Client: W46 stands out on this target site, a broad aromatic with I43 and T45 nearby in sequence and acidic E39, E42 and E49 in the same stretch. The target is the lysine N-acyltransferase MbtK from an Actinomycetes bacterium, and the binder is a nanobody.
Target sequence: MTDLRMETFDPVRDVEELHAWVVADRARFWMMQDHTVDEVREIYTWLHEQPTHHVWWVVEGEQRVALLQDYLPEADEVGEHYPVRPGDLGVHLMLAEGGARRPGFTAEVAAFGLEWCFAQPEVQRLVVEPDARNDKALARATRMGFTLGDVVQLSTKPAQLGFLTRETYEAWRSLAKNASA
Starting binder sequence: QVQLVETGGGLVQTGGSLRLSCKASGRTNMLYAMGWFRQAPGKERDFVAKIKMYSGSATYADSVKGRFTISRDNASNMVYLLMNNLKPEDTAVYYCAASANFLKELILPEDYKYWGQGTQVTVSS

The two are predicted to dock like this:
Amino acid sequence: MTDLRMETFDPVRDVEELHAWVVADRARFWMMQDHTVDEVREIYTWLHEQPTHHVWWVVEGEQRVALLQDYLPEADEVGEHYPVRPGDLGVHLMLAEGGARRPGFTAEVAAFGLEWCFAQPEVQRLVVEPDARNDKALARATRMGFTLGDVVQLSTKPAQLGFLTRETYEAWRSLAKNASA
Amino acid sequence: QVQLVETGGGLVQTGGSLRLSCKASGRTNMLYAMGWFRQAPGKERDFVAKIKMYSGSATYADSVKGRFTISRDNASNMVYLLMNNLKPEDTAVYYCAASANFLKELILPEDYKYWGQGTQVTVSS
């Protein structure tokens, strides 16, 4: 129905919009609500320079509807807290303020993010690490098929690990495809 | 893991200079900042200086501003502390520290996860 796509985030061009997102109450678990525009620019410029970390806008039409970050756990602090496997890809997702554009929209954006990640053939398992206090993110991860692991203490937050293998994702996708036929 | 190894400590006379070096190894590409702390006998670890690894932006404690310079060489994963015009009150064990935590001000020891073993600096009268 909708044409969701990825666009590369540019910290020079896009920081003022991103700042408006992270200071909103809905983004409180992003933990940047007290940051200035210049502080957000500095952090995202630093992330942009890391070859192991990427920031993307999810876009519908001309509107940005989510921010997706992917990263290699072996190059991130989280990789110190679980046995990293080849093919692990870490993912963070932040939805735009303004609520759902239509019923099921949040699930549609999350499903697009999973499809995009697994379209990369080297990706064998997705890893998520939402704040353990973020009940909505935990519930969404479970609904999307993630298996929850340990809670681990990162420098920034208590993080609930979650895992989704390619095998599980492809089995789910095969069932959904058959049901729609 | 990140490992930090300090070198360059020693004995120096008041008014003298030393350069401390810190070599980082391991998972260094995730480091947002590195810095130096110092601990005199019977005292807590005090902030000396930090540098953001991407930008080179440096911050100094007031007690060392104008006398100490922190710098970095990302190609070699080295951070340096050039200490000029040293005073007896600069006598301490100097610790290199590193952090991936971009959410903190990084002026407190608890903001840093990775630490070196320390190097002694002694400034004689």
């Amino acid at each position: 129905m909708t044409d969701l796509r990825m666009e590369t985030f540019d910290p020079v061009r896009d920081v003022e919009e991103l700042h408006a997102w992270v200071v909103a109450d809905r983004a409180r678990f992003w933990m940047m609500q007290d940051h200035t525009v210049d502080e957000v620019r500095e952090i995202y410029t630093w992330l942009h320079e890391q070859p192991t970390h990427h920031v993307w806008w999810v876009v519908e039409g001309e509107q940005r509807v989510a921010l997706l970050q992917d990263y290699l756990p072996e190059a991130d602090e989280v990789g110190e807290h679980y046995p990293v496997r080849p093919g692990d890809l870490g993912v963070h997702l932040m939805l735009a303020e303004g609520g759902a554009r239509r019923p099921g929209f949040t699930a549609e954006v999350a499903a697009f993010g999973l499809e995009w990640c697994f379209a990369q053939p080297e990706v064998q398992r997705l890893v998520v690490e939402p704040d353990a206090r973020n009940d909505k993110a935990l519930a969404r991860a479970t609904r999307m098929g993630f298996t929850l692991g340990d809670v681990v203490q990162l420098s920034t937050k208590p993080a609930q690990l979650g895992f989704l293998t390619r095998e599980t994702y492809e089995a789910w996708r095969s069932l959904a495809k058959n049901a729609s036929a | 893991q990140v490992q930090l190894v300090e070198t360059g400590g020693g004995l120096v006379q008041t008014g003298g200079s030393l350069r401390l070096s810190c070599k980082a190894s391991g998972r260094t590409n995730m480091l947002y900042a590195m810095g130096w702390f110092r601990q005199a006998p019977g005292k807590e670890r005090d902030f000396v200086a930090k540098i953001k690894m991407y930008s080179g932006s440096a911050t100094y404690a007031d007690s060392v501003k104008g006398r100490f310079t922190i710098s970095r060489d990302n190609a070699s994963n080295m951070v340096y502390l050039l200490m000029n015009n040293l005073k007896p009150e600069d006598t301490a064990v100097y610790y290199c520290a590193a952090s991936a935590n971009f959410l903190k001000e990084l002026i407190l020891p608890e903001d840093y996860k990775y630490w070196g073993q320390g190097t002694q600096v002694t400034v004689s009268s």
What should I know before proposing mutations?

Consultant: Structures and binding effects alike are computed by a model, not measured, so real binding remains unknown. Numbering runs sequentially along each chain. In the starting pose, binder Y32, Y54 and F102 lie against target W46. Binder K52 forms a salt bridge with target E42, and binder K113 does so with target E77 and E80. Binder R27 hydrogen-bonds to the target backbone at E74 and G79.

Client: I'm planning to introduce L31I in CDR1, Y54L in CDR2 and A100S in CDR3. What happens to binding?

Consultant: Binding is predicted to increase, so this candidate becomes the reference. Y54 touched target T45, W46 and E49; L54 keeps T45 and W46. I31 gains a backbone hydrogen bond to W46, and S100 now reaches W46 too. Leucine's greasy side chain probably suits the tryptophan, but the three mutations can't be separated.

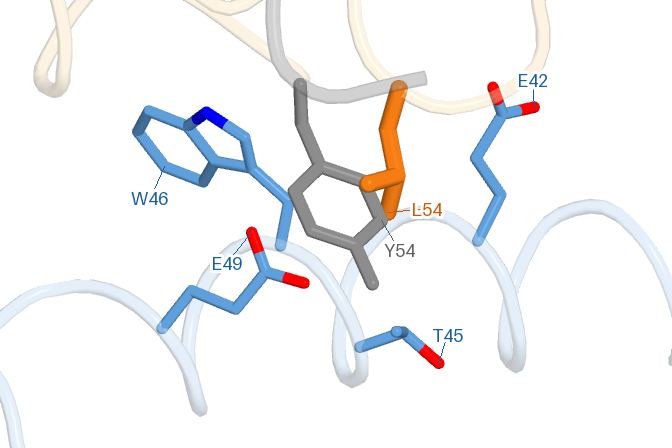
Y54L beside target E42, T45, W46 and E49, with the old side chain gray, the new one orange and the target's residues blue. Here and below, any dashes link polar atoms that lie close in one sampled model; some don't hold up in repeat predictions, and the text doesn't count them.

Client: How should the R27T, Y32M variant, with both changes in CDR1, be ranked against the reference?

Consultant: Far below the reference, by prediction; the reference stays. Y32 had rested on target I43 and W46, while R27 only brushed T52, E74 and A75. The model settles on no reliable placement for the variant, so there are no new contacts to read. Methionine is greasy but not aromatic, which may matter beside W46, though R27T could share the blame.

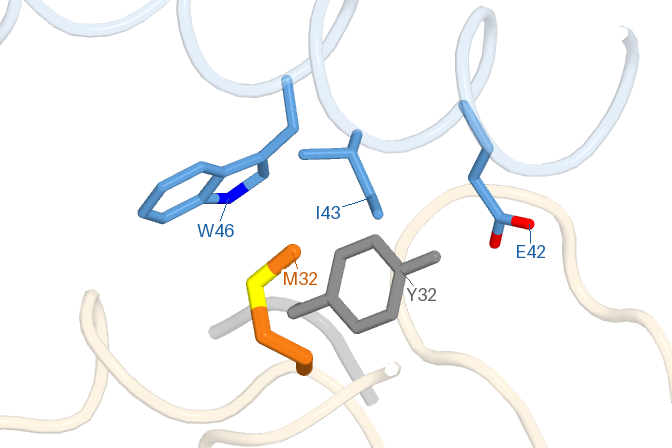
Y32M beside target E42, I43 and W46.

Client: Does the N29S, K52I, A58T variant bind more or less avidly than the reference? N29 is in CDR1, the others in CDR2.

Consultant: Less avidly, the model predicts, and the reference stays. N29 loses its backbone hydrogen bond to target Q50, and S29 only grazes Q50 and W46. I52 still touches target E42 but, being uncharged, gives up K52's salt bridge. Position 58 has no steady target contact either way. Either loss might contribute; the trial can't say which.

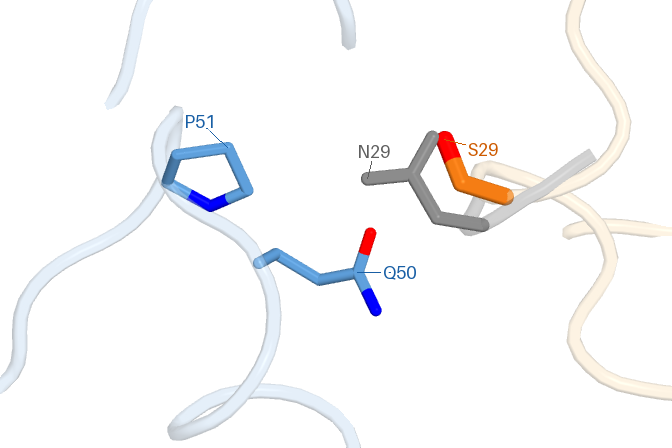
N29S beside target Q50 and P51.

Client: I'm planning to introduce N29S and Y32F, both in CDR1. What happens to binding?

Consultant: Binding is expected to increase, and this candidate becomes the reference. S29 again swaps the backbone hydrogen bond to target Q50 for a light touch. F32 keeps Y32's contacts with target I43 and W46 and adds E42. Phenylalanine stays aromatic while shedding a polar group, which plausibly suits I43 and W46, but N29S came along with it.

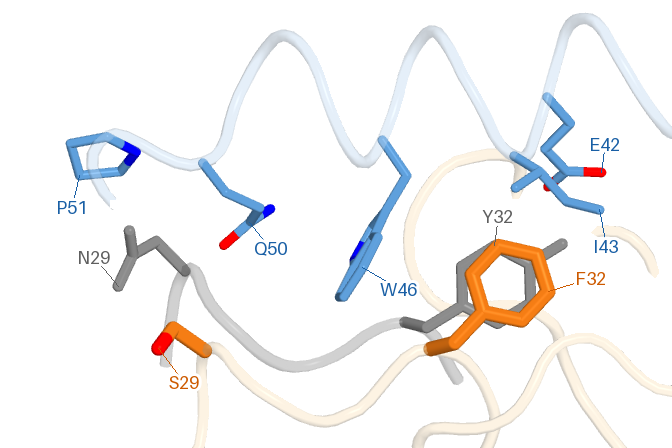
Y32F and N29S beside target E42, I43, W46, Q50 and P51.

Client: How should F32Y in CDR1 with K52I in CDR2 be ranked against the reference?

Consultant: Far below the reference, on the model's prediction; the reference stays. Y32 keeps target I43 and W46 but loses E42. I52 touches E42 without the salt bridge. Elsewhere, binder R27 drops its contacts with target E74. Losing a charge pair opposite an acidic residue could hurt, yet the shifts are too widespread to blame one mutation.

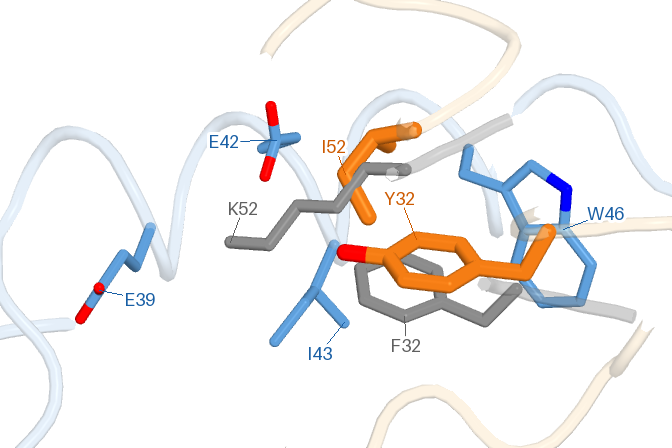
F32Y and K52I beside target E39, E42, I43 and W46.

Client: Would F32Y in CDR1 plus K113R in CDR3 bind more or less avidly than the reference?

Consultant: Less avidly, as predicted, so the reference stays. Y32 keeps only target W46. K113 had salt bridges to target E77 and E80 and a hydrogen bond to H81; R113 keeps the E80 salt bridge and still touches E77. The positive charge survives, so the drop may reflect the thinner contacts overall, including a lost one between binder F102 and target M32.

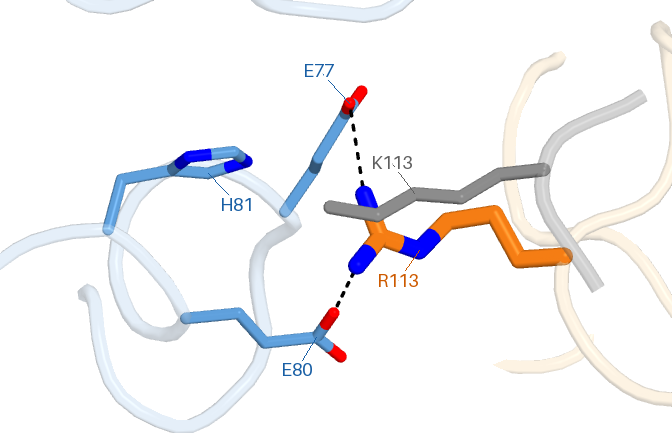
K113R beside target E77, E80 and H81.

Client: I'm planning to introduce R27L in CDR1 with K104E and Y114H in CDR3. What happens to binding?

Consultant: Binding is predicted to fall sharply, and the reference stays. R27 had hydrogen-bonded to the target backbone at E74, K104 had formed a salt bridge with target E39, and Y114 had hydrogen-bonded to E80. The variant gets no trustworthy pose. K104E puts a negative charge where a positive one met E39, so repulsion is a likely factor, though not an isolated one.

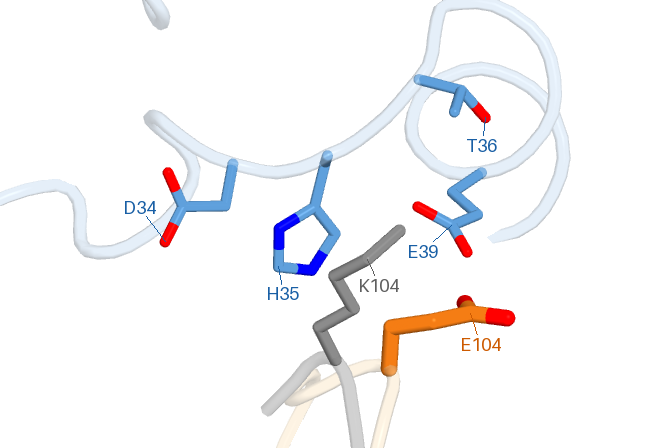
K104E, laid onto the earlier design's pose, beside target D34, H35, T36 and E39.

Client: How should S29N in CDR1, L54R in CDR2 and L103G in CDR3 be ranked against the reference?

Consultant: Far below the reference, by prediction, and the reference stays. L54 had rested on target T45 and W46, L103 on T156, and S29 had only skimmed W46 and Q50. No dependable pose emerges for the variant. Arginine's charge probably sits less easily than leucine beside T45 and W46, but the other two mutations may matter as much.

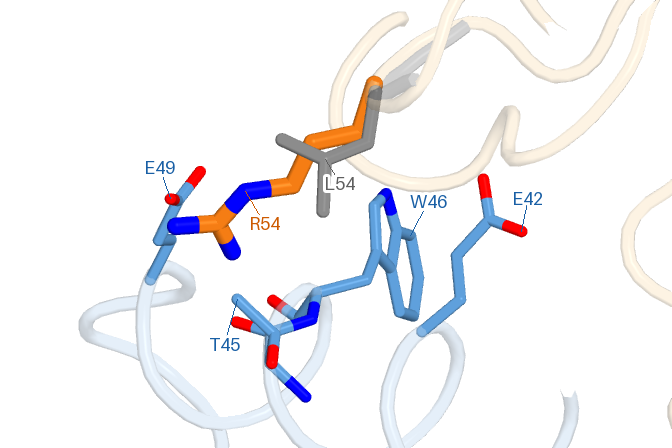
L54R, laid onto the earlier design's pose, beside target E42, T45, W46 and E49.

Client: Does the S29Y, S55H variant bind more or less avidly than the reference? S29 is in CDR1, S55 in CDR2.

Consultant: Less avidly, according to the model; the reference stays. Y29 gains contact with target A75. S55 had two hydrogen bonds to target E42, one through its backbone and one through its side chain, and H55 keeps only a faint touch. Histidine's extra bulk may disturb that spot, since neighboring K52 also loses its packing against E42.

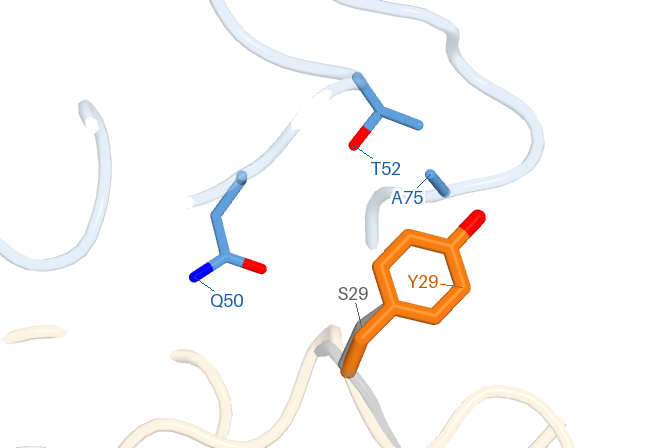
S29Y beside target Q50, T52 and A75.

Client: I'm planning to introduce K52I and A58T, both in CDR2. What happens to binding?

Consultant: Binding is predicted to drop steeply, so the reference stays. K52 had packed against target E42 and formed a salt bridge with it; A58 had no steady contact. The variant's placement is too uncertain to compare. Isoleucine can't replace the lost charge, which may contribute, but A58T is not cleared.

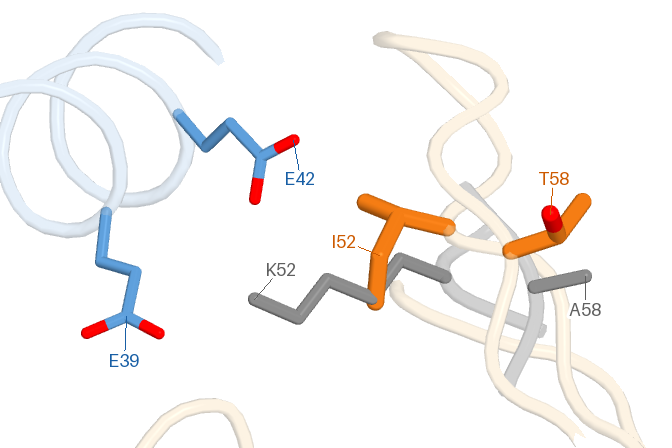
K52I and A58T beside target E39 and E42.

Client: How should F32Y in CDR1, K52I in CDR2, and S99A and K113R in CDR3 be ranked against the reference?

Consultant: Above the reference, the model predicts, and this candidate takes its place. Y32 touches target I43 and W46 and now hydrogen-bonds to E42. I52 keeps contact with E42 without a salt bridge, and R113 keeps its salt bridge to E80. Position 99 has no steady contact. Y32's new bond may offset the charge lost at 52, but the contacts don't show why this set succeeds where K52I fared poorly before.

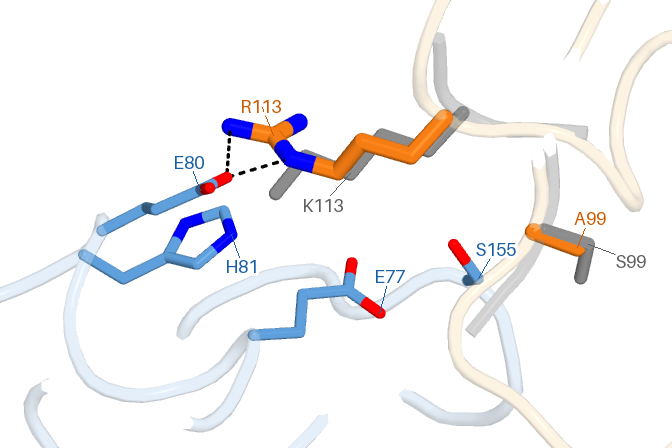
K113R and S99A beside target E77, E80, H81 and S155.

Client: Would Y32V in CDR1 with L103S and D111Y in CDR3 bind more or less avidly than the reference?

Consultant: Much less avidly, by prediction, and the reference stays. Y32 had met target E42, I43 and W46, L103 had rested on T156, and D111 had only skimmed S155. The model finds no convincing pose for the variant. Valine is small and not aromatic, so it probably covers W46 poorly, but the three changes remain entangled.

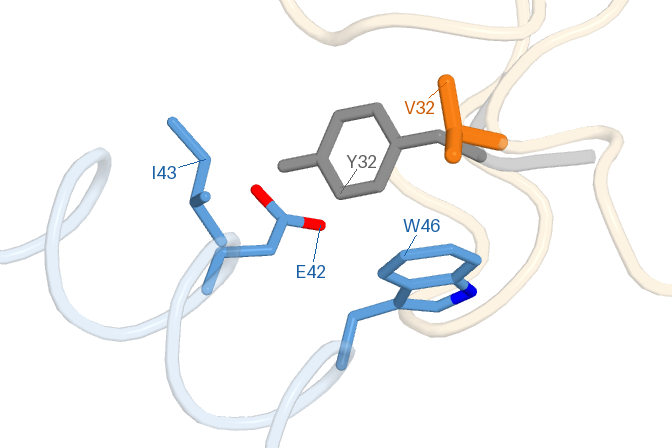
Y32V beside target E42, I43 and W46.

Client: I'm planning to introduce S29N and Y32F in CDR1 with L103G in CDR3. What happens to binding?

Consultant: Binding is predicted to decrease greatly; the reference stays. F32 keeps target I43 and W46 but gives up the hydrogen bond to E42. N29 makes only light contacts. G103 leaves T156 and merely grazes H35. Glycine has no side chain to fill L103's place, a plausible cause, though not a proven one.

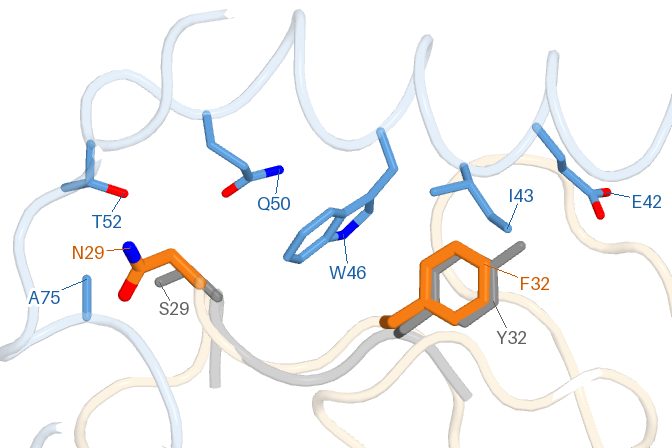
Y32F and S29N beside target E42, I43, W46, Q50, T52 and A75.

Client: How should Y32F in CDR1 with D111E in CDR3 be ranked against the reference?

Consultant: Above the reference, by prediction, so this candidate becomes the new one. F32 still covers target I43 and W46 but loses the hydrogen bond to E42. E111 keeps the negative charge and the same faint touch on S155. These contacts don't explain the gain; at most, they suggest that the hydrogen bond at 32 is dispensable.

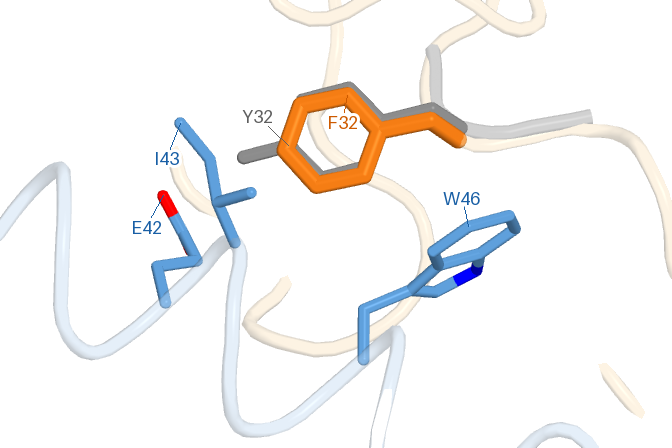
Y32F beside target E42, I43 and W46.

Client: Does the variant with F32Y in CDR1 and R113Y in CDR3 bind more or less avidly than the reference?

Consultant: Less avidly, the model predicts, and the reference stays. Y32 holds the same target residues, I43 and W46. R113's salt bridge to target E80 disappears, while Y113 rests on E77, E80 and H81. More neighbors may not make up for the missing positive charge beside two glutamates.

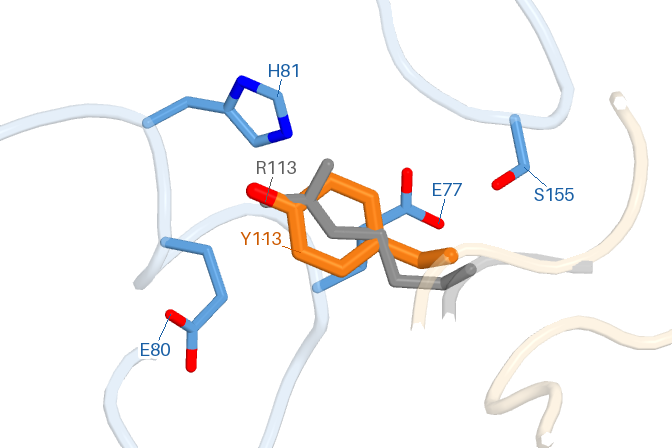
R113Y beside target E77, E80, H81 and S155.

Client: I'm planning to introduce N101D and F102G, both in CDR3. What happens to binding?

Consultant: Binding is predicted to collapse, and the reference stays. F102 had covered target M32, I43, W46 and L47, with a backbone hydrogen bond to H35; N101 had rested on T156. The variant has no reliable pose. Removing the large aromatic side chain is the likelier cause, though N101D can't be excluded.

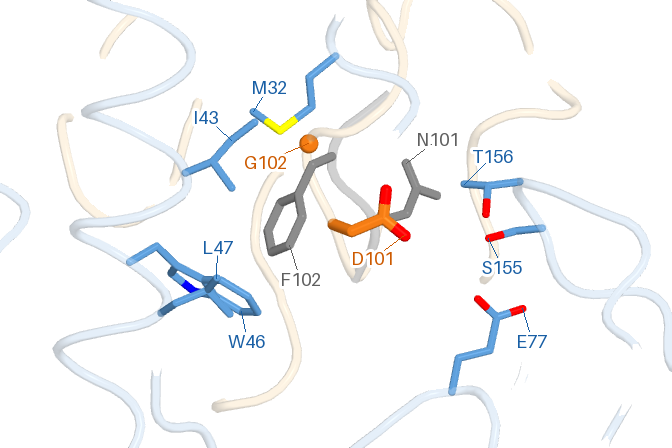
F102G and N101D beside target M32, I43, W46, L47, E77, S155 and T156.

Client: Which candidate is best overall?

Consultant: The one that introduced Y32F with D111E. It is predicted to bind far better than the start, from which it differs by N29S, L31I, Y32F, K52I, Y54L, S99A, A100S, D111E and K113R.
Final binder sequence: QVQLVETGGGLVQTGGSLRLSCKASGRTSMIFAMGWFRQAPGKERDFVAKIIMLSGSATYADSVKGRFTISRDNASNMVYLLMNNLKPEDTAVYYCAAASNFLKELILPEEYRYWGQGTQVTVSS

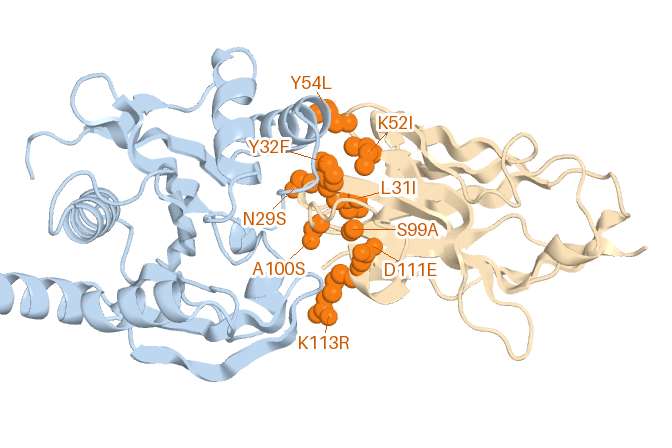
The whole predicted complex, target pale blue and binder pale orange, with the side chains that differ from the start as orange spheres.

Client: So what does this target want from a binder?

Consultant: The predictions favor a greasy, aromatic center with positive charge toward the acidic residues. No mutation was tried alone, so each lesson is tentative. Around target I43 and W46, keep F102 and an aromatic at 32: phenylalanine and tyrosine both appear in improved designs, while methionine and valine came with large losses. Leucine suits 54, next to T45 and W46, and 103, next to T156; avoid arginine at 54 and glycine or serine at 103.

For charge, keep lysine or arginine at 113 for E77 and E80, lysine at 104 for E39, and R27 for the backbone of E74. Keep Y114 at E80 and small S55 at E42. Position 52 is unsettled: isoleucine accompanied three losses, yet belongs to the best design. Treat it as dependent on its partners, and be wary of adding negative charge at 104.